# Fitting an antibody to a helical face of SdhE

How does an antibody grip a surface where oily, aromatic and charged groups sit side by side? The site on FAD assembly factor SdhE, from Alphaproteobacteria, spreads all three across helices and a connecting loop. Covering the nonpolar groups is generally favorable, but a charge that loses its surrounding water needs a new partner.

Target sequence: MTGDAELETRRKRLLYRSVYRGNKENDILLGQFARAHIAEFGIAELDQYERLLDTGDNEIFDWITGKVEVPTEADTPVLRKLLAFRVRF

Starting antibody Fv: VH: EVQLVESGAEVKKPGSSVKVSCMASGGTFSDLHISWVRQAPGQGLEWMGGIILYLDLTNYAQKFQGRVTITADASTSTVYMELSSLRSEDTAVYYCAREVEDGSSGSYGRGLSVWGQGTTVTVSS VL: QSALTQPASLSGSPGQSITISCSGSSSNIGGYDKVSWYQQHPGKAPKLIIYDVSKRPSGVSDRLSGSKSGTTASLTISGLQAEDEADYYCSSVDEDFRIVFGGGTKLTVL

Co-folded model of the target and the binder:
């Protein structure tokens, strides 16, 4: 029965990691995105999101602004959701 | 810039609850990250919890988990801290404070730059 | 006891330098660069004097400096003055993203 508690702990950890970024724009985007979606993420989506959060802030920013195309190895369903996400400032 | 004004002193009986308000002015309310910190007479600072307003995201110190609730009302630019099941040990000054904002990364846990004046809560029979 | 350990009291003479230590663990100071320091005079709210380990807010004297090494953070006050007599608190973020405070240090300037 520890599986659900472990998932909730992981979701909370990744939610806070979403607001500990190297630039303010990423804090806002990733924070709002995670707040909206992370409760629905299962293990596969959490794995994809954690991998995304391990990515450097300049790389993420270049993807979300469209400055650089997403490489094939980073092109996940979670990243596609992030790129479609509408930020509320 | 940002100013924080807290509600007035409270005298409470054991077992009751208190709700302290913290009204913010001089900035964009949703940009604020607010913490609640208390200080019992002659004691040190004790973090109770905080809220990241644009996310409505709260975190609480383990000691207060289940007794403290932090909420916000954007229409009045006010953050609230409610502490339930009061005991005499809860007699303290309760501060609200905002996280530093200097345009750099990471807006949580960096430091509490602006403090309210403090609200004295006295719990006695 | 506090998650962060500070000496209960320190003293120094005008013009001296003094360093206040703040000992934590790998789960807070050692794991994050989120250390802040607060000065509190009697009857007053705390005042932020250092954030992000070593940054000074606008209006804070360059006589005050912060650093960390491993799991210990340090606040150094050079050129001690009478107004430096106060209580000093360190603070950090822990692995559960909670803010924790040190127990405080009473600094006396003799």
């Amino acid at each position: 029965m520890t599986g659900d508690a472990e998932l909730e702990t992981r979701r909370k950890r990744l939610l806070y990691r979403s607001v500990y970024r190297g630039n303010k724009e990423n804090d806002i985007l990733l924070g709002q995105f995670a707040r909206a979606h992370i409760a629905e993420f299962g293990i596969a989506e959490l794995d994809q999101y954690e991998r995304l959060l391990d990515t450097g802030d300049n790389e993420i920013f270049d993807w979300i602004t469209g400055k650089v195309e997403v490489p094939t190895e980073a092109d996940t369903p979670v990243l596609r959701k992030l790129l479609a996400f509408r930020v509320r400032f | 810039e940002v100013q924080l004004v807290e509600s007035g002193a409270e005298v409470k009986k054991p077992g009751s609850s208190v709700k302290v308000s913290c009204m913010a002015s001089g900035g964009t309310f949703s940009d604020l990250h607010i913490s609640w910190v208390r200080q019992a007479p002659g004691q040190g600072l004790e973090w109770m919890g905080g809220i990241i307003l644009y996310l409505d995201l709260t975190n609480y110190a383990q000691k207060f988990q289940g007794r403290v609730t932090i909420t916000a009302d954007a229409s009045t630019s006010t953050v609230y801290m409610e502490l339930s099941s009061l005991r005499s040990e809860d007699t303290a000054v309760y501060y609200c404070a905002r996280e530093v904002e200097d345009g750099s990364s990471g807006s949580y846990g960096r430091g509490l730059s602006v403090w309210g004046q403090g609200t004295t809560v006295t719990v006695s029979s | 006891q506090s998650a962060l350990t500070q000496p209960a009291s320190l003293s120094g003479s005008p013009g001296q330098s003094i360093t206040i230590s703040c000992s934590g663990s790998s789960s807070n100071i050692g794991g994050y660069d989120k250390v802040s320091w607060y000065q509190q005079h009697p009857g007053k709210a705390p005042k932020l004097i250092i954030y992000d380990v070593s940054k000074r807010p606008s209006g804070v004297s360059d006589r005050l400096s912060g650093s960390k090494s491993g799991t210990t953070a340090s606040l150094t006050i050079s050129g001690l003055q009478a107004e430096d007599e106060a209580d000093y608190y360190c603070s950090s973020v822990d692995e559960d993203f909670r803010i924790v405070f040190g127990g405080g240090t009473k600094l006396t300037v003799l």

Every structure and effect described here comes from computational prediction, not measurement. Antibody residues are labelled heavy or light, and all others belong to the target. Numbering runs sequentially along each chain rather than following an antibody scheme. Each step mutates the best design so far, called the reference, and is compared with it.

## Step 1: heavy L55W + heavy Y108I

With tryptophan at heavy 55 and isoleucine at heavy 108, the predicted effect is negative. In the reference, heavy Leu55 in CDR-H2 lies against Gly31 and Gln32, while heavy Tyr108 in CDR-H3 meets Tyr16 and Tyr20. The variant cannot be placed reliably, so its contacts are unknown. Added bulk at the first position or a changed shape at the second could be responsible.

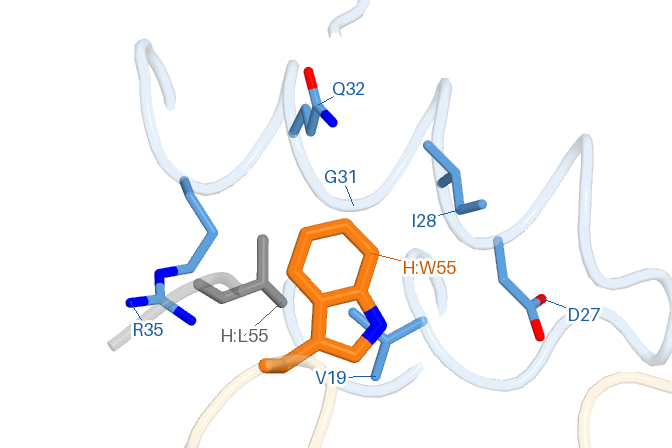
Heavy L55W near target Gly31, Gln32 and Arg35, with the old side chain gray, the new one orange and target residues blue. In every panel, a dashed line is a polar contact in that particular model; the text follows the consensus of the predictions, so the two can differ.

## Step 2: light F97Q

Changing light Phe97 to glutamine has a strongly negative predicted effect. This CDR-L3 ring rests against Arg13, Tyr16 and Tyr20, and without it the antibody's position becomes uncertain. Because the mutation stands alone, the loss belongs to this position. A flexible, polar amide is probably a poor substitute for a flat ring among the target's tyrosines.

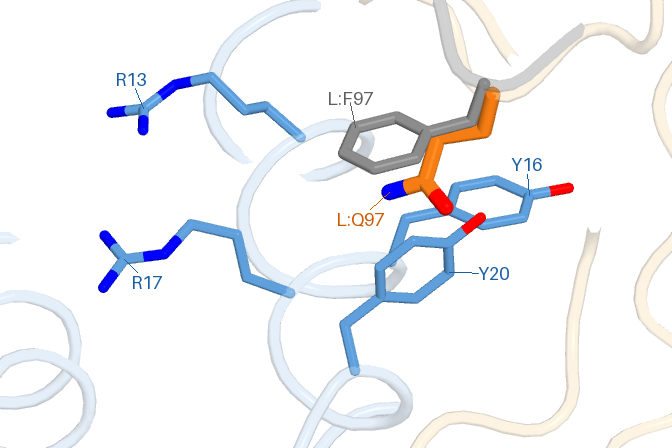
Light F97Q laid onto the earlier pose, beside target Arg13, Tyr16, Arg17 and Tyr20.

## Step 3: heavy Y54H + heavy T58V

Histidine at heavy 54 and valine at heavy 58, both in CDR-H2, give a large negative predicted effect. Heavy Tyr54 had covered Ile28 and hydrogen-bonded to the Asp27 backbone, whereas heavy Thr58 only grazed Tyr16. No dependable arrangement emerges for the variant. A smaller, more polar ring may suit Ile28 poorly, though the two mutations cannot be separated.

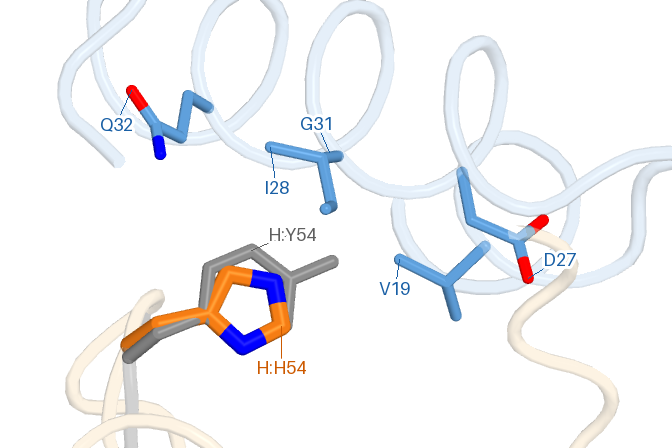
Heavy Y54H overlaid on the earlier pose, near target Asp27, Ile28 and Gln32.

## Step 4: heavy N59F + light D96V

For phenylalanine at heavy 59 with valine at light 96, the predicted effect is strongly positive, and this becomes the reference. Heavy Phe59 in CDR-H2 sits against Tyr16, as the asparagine did. Light Asp96 in CDR-L3 had no consistent partner, but valine reaches Lys12, plausibly using the hydrocarbon stretch of that lysine.

Elsewhere, heavy His33 gains a hydrogen bond to Tyr20 and heavy Leu57 meets Arg35, while heavy Tyr108 loses its hold on Tyr16 and Tyr20. This step alone cannot assign the gain to either mutation.

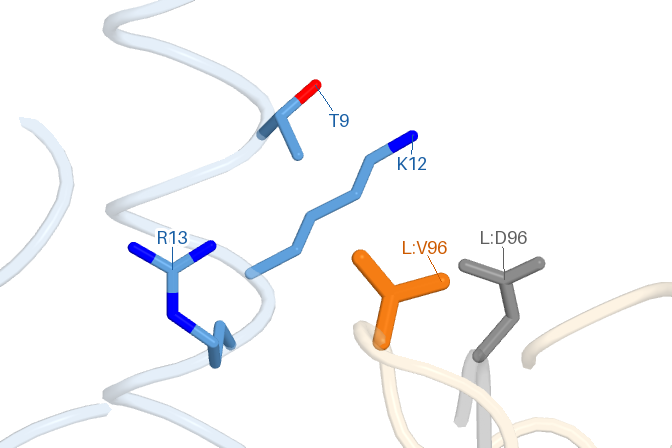
Light D96V beside target Thr9, Lys12 and Arg13.

## Step 5: heavy Y54I + heavy L55E

Placing isoleucine at heavy 54 and glutamate at heavy 55 has a strongly negative predicted effect. The original pair spans Ile28, Gly31, Gln32 and Arg35 along one helix, and the variant has no trustworthy placement. Losing the ring, pressing a charge against the helix, or both may spoil the fit.

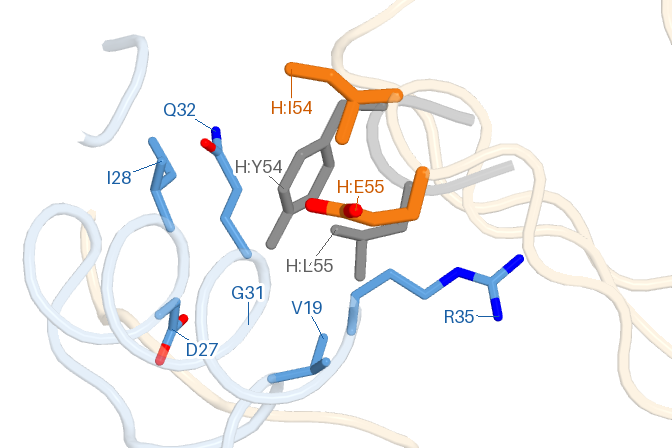
Heavy Y54I + heavy L55E laid onto the earlier pose, along target Ile28, Gly31, Gln32 and Arg35.

## Step 6: heavy G109D

When heavy Gly109 becomes aspartate, the predicted effect is neutral, and the reference stays. Either residue at this CDR-H3 position only brushes Tyr20, so the added charge seems to have little to engage or disturb.

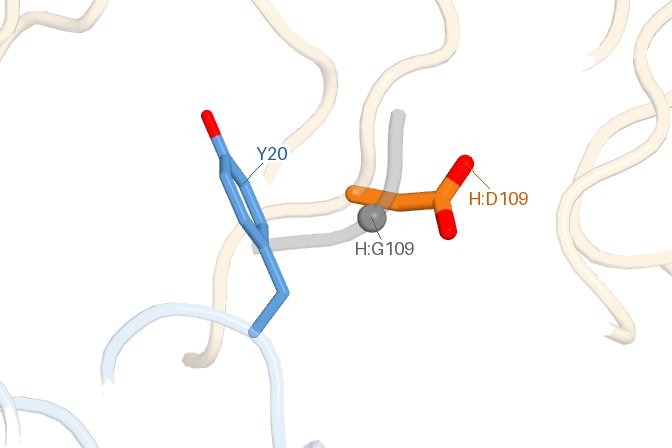
Heavy G109D near target Tyr20.

## Step 7: heavy S105T + heavy Y108K

Threonine at heavy 105 and lysine at heavy 108 have a positive predicted effect, and both are carried forward. The old CDR-H3 residues made only glancing contacts in the reference. Now heavy Thr105 forms a backbone-to-backbone hydrogen bond with Lys24, heavy Lys108 lies against Tyr20, and heavy Asp31 gains a salt bridge to Lys24.

Since threonine's new bond uses its main chain, the benefit may lie in how the loop sits. Neither mutation can claim it alone.

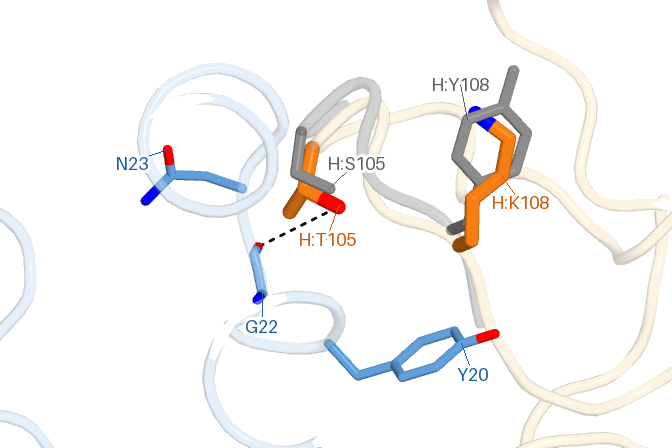
Heavy S105T + heavy Y108K beside target Tyr20, Gly22 and Asn23.

## Step 8: heavy L55D

Replacing heavy Leu55 with aspartate produces a large negative predicted effect. Aspartate forms a salt bridge with Arg35 but gives up leucine's contact with Gly31 and Gln32 and its backbone hydrogen bond to Arg35. The neighbors suffer too: heavy Tyr54 loses its bond to Asp27, and heavy Asp56 and heavy Leu57 let go of Arg35. The new charge pair apparently cannot repay the loss of a well-seated loop.

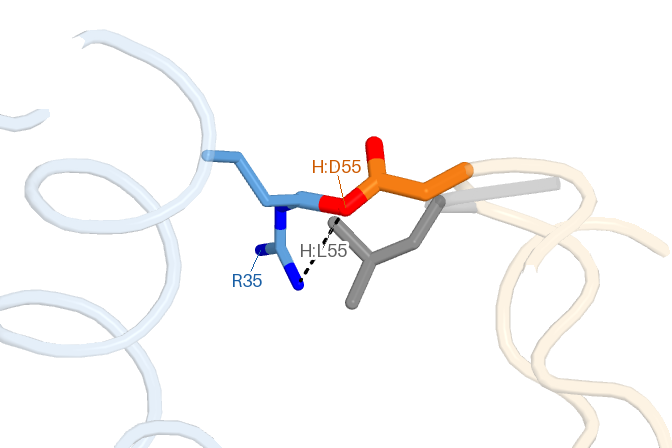
Heavy L55D and target Arg35, with the old binder laid onto the new pose.

## Step 9: heavy E101R + heavy K108Y

With arginine at heavy 101 and tyrosine restored at heavy 108, the predicted effect is negative. Heavy Glu101 in CDR-H3 has no stable contact in this reference, whereas arginine brings a positive charge close to Lys24, whose salt bridge with heavy Asp31 disappears. Heavy Tyr108 keeps contact with Tyr20 and bonds to Asp27 through its backbone, but heavy Ser107 loses its own Asp27 bond. Charge repulsion is a plausible cause, though not an isolated one.

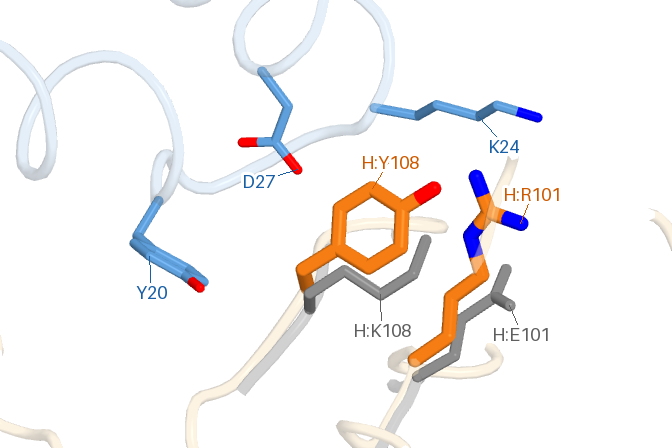
Heavy E101R + heavy K108Y with target Tyr20, Lys24 and Asp27.

## Step 10: heavy F59N

Returning heavy Phe59 to asparagine has a positive predicted effect and sets a new reference. Asparagine keeps the Tyr16 contact and adds a hydrogen bond to Lys12, which a phenyl ring cannot match. This suggests that light D96V drove the gain in step 4, with its partner merely carried along. Undoing half of a successful pair can be informative.

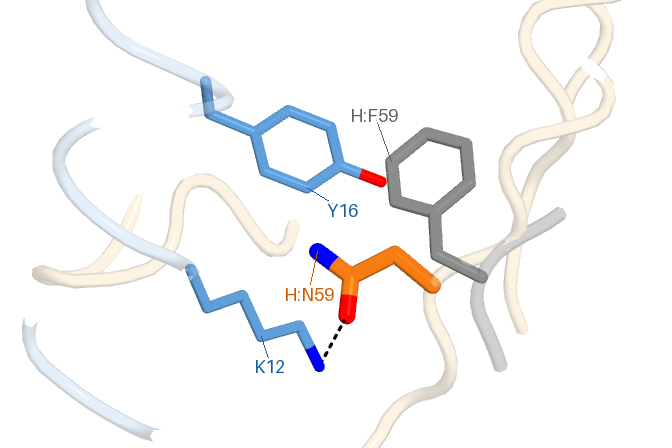
Heavy F59N beside target Lys12 and Tyr16.

## Step 11: heavy L57E + light K34Y

Glutamate at heavy 57 with tyrosine at light 34 leaves the prediction essentially unchanged, so neither is kept. Heavy Glu57 in CDR-H2 preserves leucine's contacts with Leu15 and Tyr16 and pairs its charge with Arg35. In CDR-L1, light Tyr34 hydrogen-bonds to the backbone of Tyr20, a residue the lysine hardly reached. Heavy Ser107 meanwhile loses Gly22, so gains and losses may cancel.

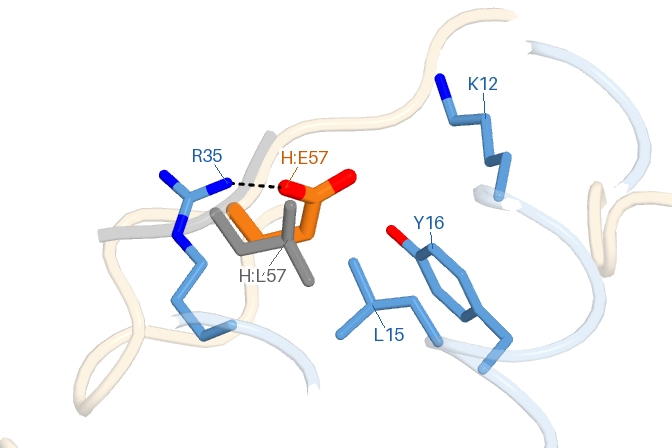
Heavy L57E among target Lys12, Leu15, Tyr16 and Arg35.

## Step 12: heavy T105K + heavy R110W

For lysine at heavy 105 and tryptophan at heavy 110, the predicted effect is negative. Both CDR-H3 positions lose a hydrogen bond: heavy 105 to the Lys24 backbone, and heavy 110 to Tyr20, although tryptophan still touches that residue. Heavy Ser107 also releases Asn23 and Asp27. The loop's polar network seems to suffer, through either mutation or both.

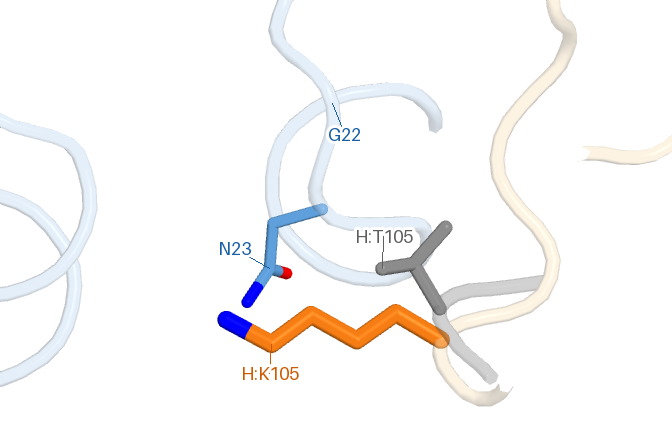
Heavy T105K near target Gly22 and Asn23.

## Step 13: heavy D31G + heavy L57R

Introducing glycine at heavy 31 and arginine at heavy 57 has a strongly negative predicted effect. Glycine removes the salt bridge from CDR-H1 to Lys24. Arginine abandons leucine's packing against Leu15, Tyr16 and Arg35, and instead confronts Arg35 with a second positive charge. The antibody shifts, costing heavy His33 its bond to Tyr20 and heavy Ile52 its contact with Tyr16. Both mutations offer plausible reasons for the loss.

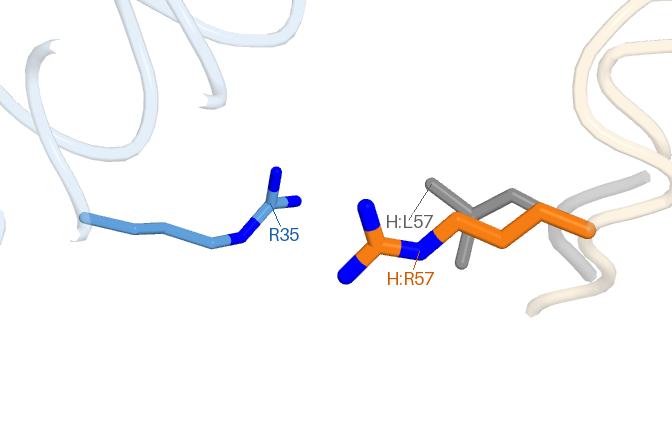
Heavy L57R and target Arg35, with the old binder overlaid on the new pose.

## Step 14: heavy G109S

Serine in place of heavy Gly109 has no appreciable predicted effect, and glycine is retained. Like aspartate earlier, serine merely skims Tyr20, as befits a tolerant position at the rim of the interface.

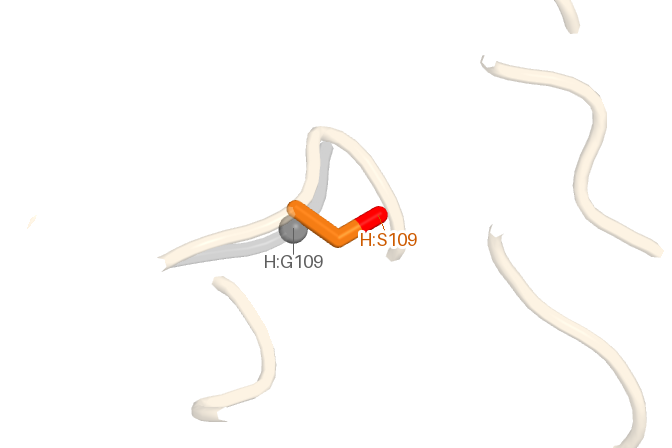
Heavy G109S, with no target residue near enough to draw.

## Step 15: heavy D31E + heavy Y54F

With glutamate at heavy 31 and phenylalanine at heavy 54, the predicted effect is neutral, and the reference holds. The longer acid maintains the salt bridge to Lys24. Phenylalanine still covers Ile28 and Gln32 but lacks the hydrogen bond to the Asp27 backbone. The ring of heavy Tyr54 therefore appears to matter more than its hydroxyl.

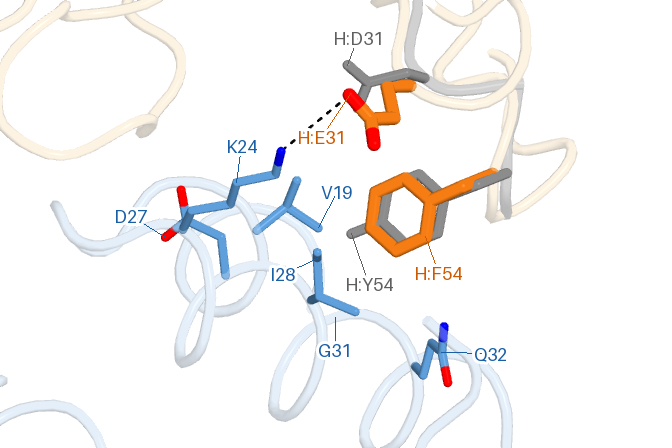
Heavy D31E + heavy Y54F with target Lys24, Asp27, Ile28 and Gln32.

## Step 16: heavy L57M + light V96D

Methionine at heavy 57 and a return to aspartate at light 96 give a negative predicted effect. Methionine retains Leu15 and Tyr16 but loses Arg35. Light Asp96 trades the Lys12 contact for a salt bridge with Arg13, and light Phe97 gains Arg13 while leaving Tyr20. This fits a preference for valine at light 96, although methionine may share the blame.

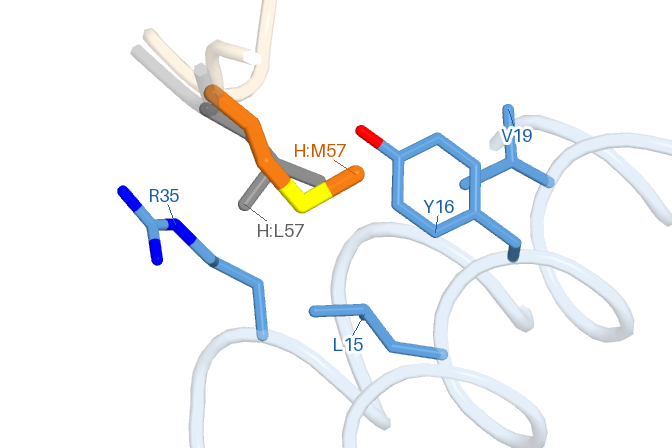
Heavy L57M among target Leu15, Tyr16, Val19 and Arg35.

## Step 17: heavy L55F

Enlarging heavy Leu55 to phenylalanine has a negative predicted effect. The ring keeps leucine's contacts and adds Val19, but its neighbors rearrange. Heavy Tyr54 exchanges its Asp27 bond for bonds to Gln32 and the Arg88 backbone, heavy Leu57 loses Arg35, and heavy Ser107 loses its bond to Gly22. Together with the earlier substitutions, this suggests that heavy 55 is sensitive to size as well as polarity.

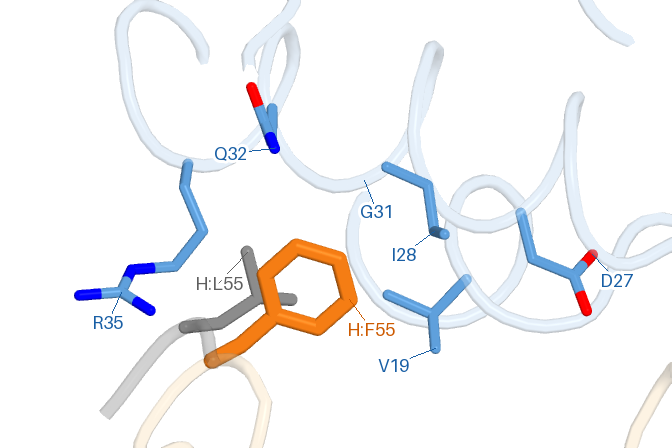
Heavy L55F beside target Val19, Gly31, Gln32 and Arg35.

## Step 18: heavy N59G + light E95W

For glycine at heavy 59 with tryptophan at light 95, the predicted effect is strongly negative. Glycine forfeits the hydrogen bond to Lys12 and most of the Tyr16 contact. In CDR-L3, tryptophan stays on the fringe of Thr9 and Arg13, as glutamate did. The antibody shifts, and heavy Thr105 and heavy Ser107 lose their bonds to Lys24 and Asp27. The contacts point toward the missing asparagine, without clearing the tryptophan.

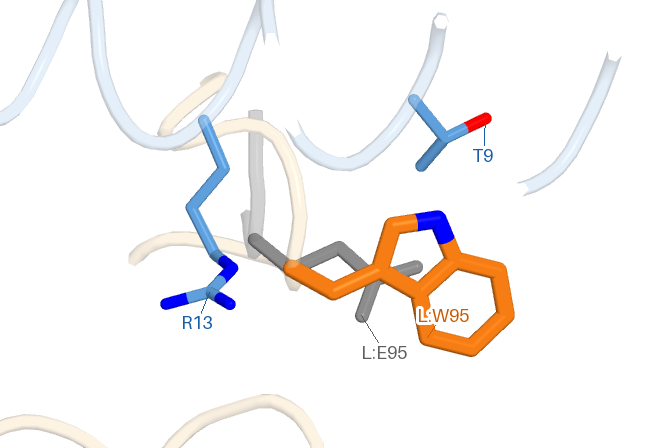
Light E95W near target Thr9 and Arg13.

## The final design

The best design is the reference set in step 10, carrying heavy S105T + heavy Y108K + light D96V. Their combined predicted effect relative to the start is strongly positive, and the interface is modelled with confidence.

Final sequence: VH: EVQLVESGAEVKKPGSSVKVSCMASGGTFSDLHISWVRQAPGQGLEWMGGIILYLDLTNYAQKFQGRVTITADASTSTVYMELSSLRSEDTAVYYCAREVEDGSTGSKGRGLSVWGQGTTVTVSS VL: QSALTQPASLSGSPGQSITISCSGSSSNIGGYDKVSWYQQHPGKAPKLIIYDVSKRPSGVSDRLSGSKSGTTASLTISGLQAEDEADYYCSSVDEVFRIVFGGGTKLTVL

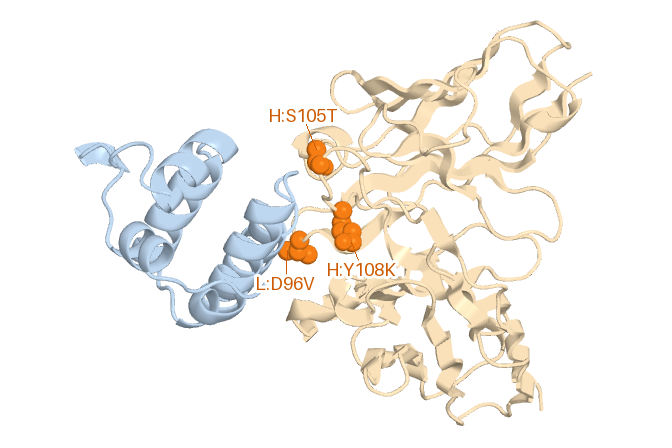
The whole final complex, with the target pale blue, the binder pale orange and side chains that differ from the start as orange spheres.

## What this target wants from a binder

Along the helices, the predictions favor closely fitting nonpolar side chains. Single mutations make the clearest case for leucine at heavy 55, against Gly31 and Gln32, and phenylalanine at light 97, against Tyr16 and Tyr20. Paired mutations suggest tyrosine or phenylalanine at heavy 54, valine at light 96, and a residue at heavy 57 that covers Leu15 and Tyr16 while engaging Arg35, as leucine and glutamate do.

Around these, they favor well-placed polar groups. Asparagine at heavy 59 bonds to Lys12, and acids at heavy 31 and heavy 101 pair with Lys24. Heavy His33, heavy Glu99 and heavy Arg110 hydrogen-bond to Tyr20, while heavy Thr105 and heavy Ser107 hold the stretch from Gly22 to Asp27. Heavy Thr105 and heavy Lys108 are supported only as a pair, and heavy 109 tolerates both small replacements tried.

The predictions disfavor acids or large rings at heavy 55, a polar amide at light 97, and probably positive charges facing Lys24 or Arg35 and glycines in place of bonding side chains. They also counsel against accepting a new salt bridge or extra contact at the price of the packing and hydrogen bonds around it.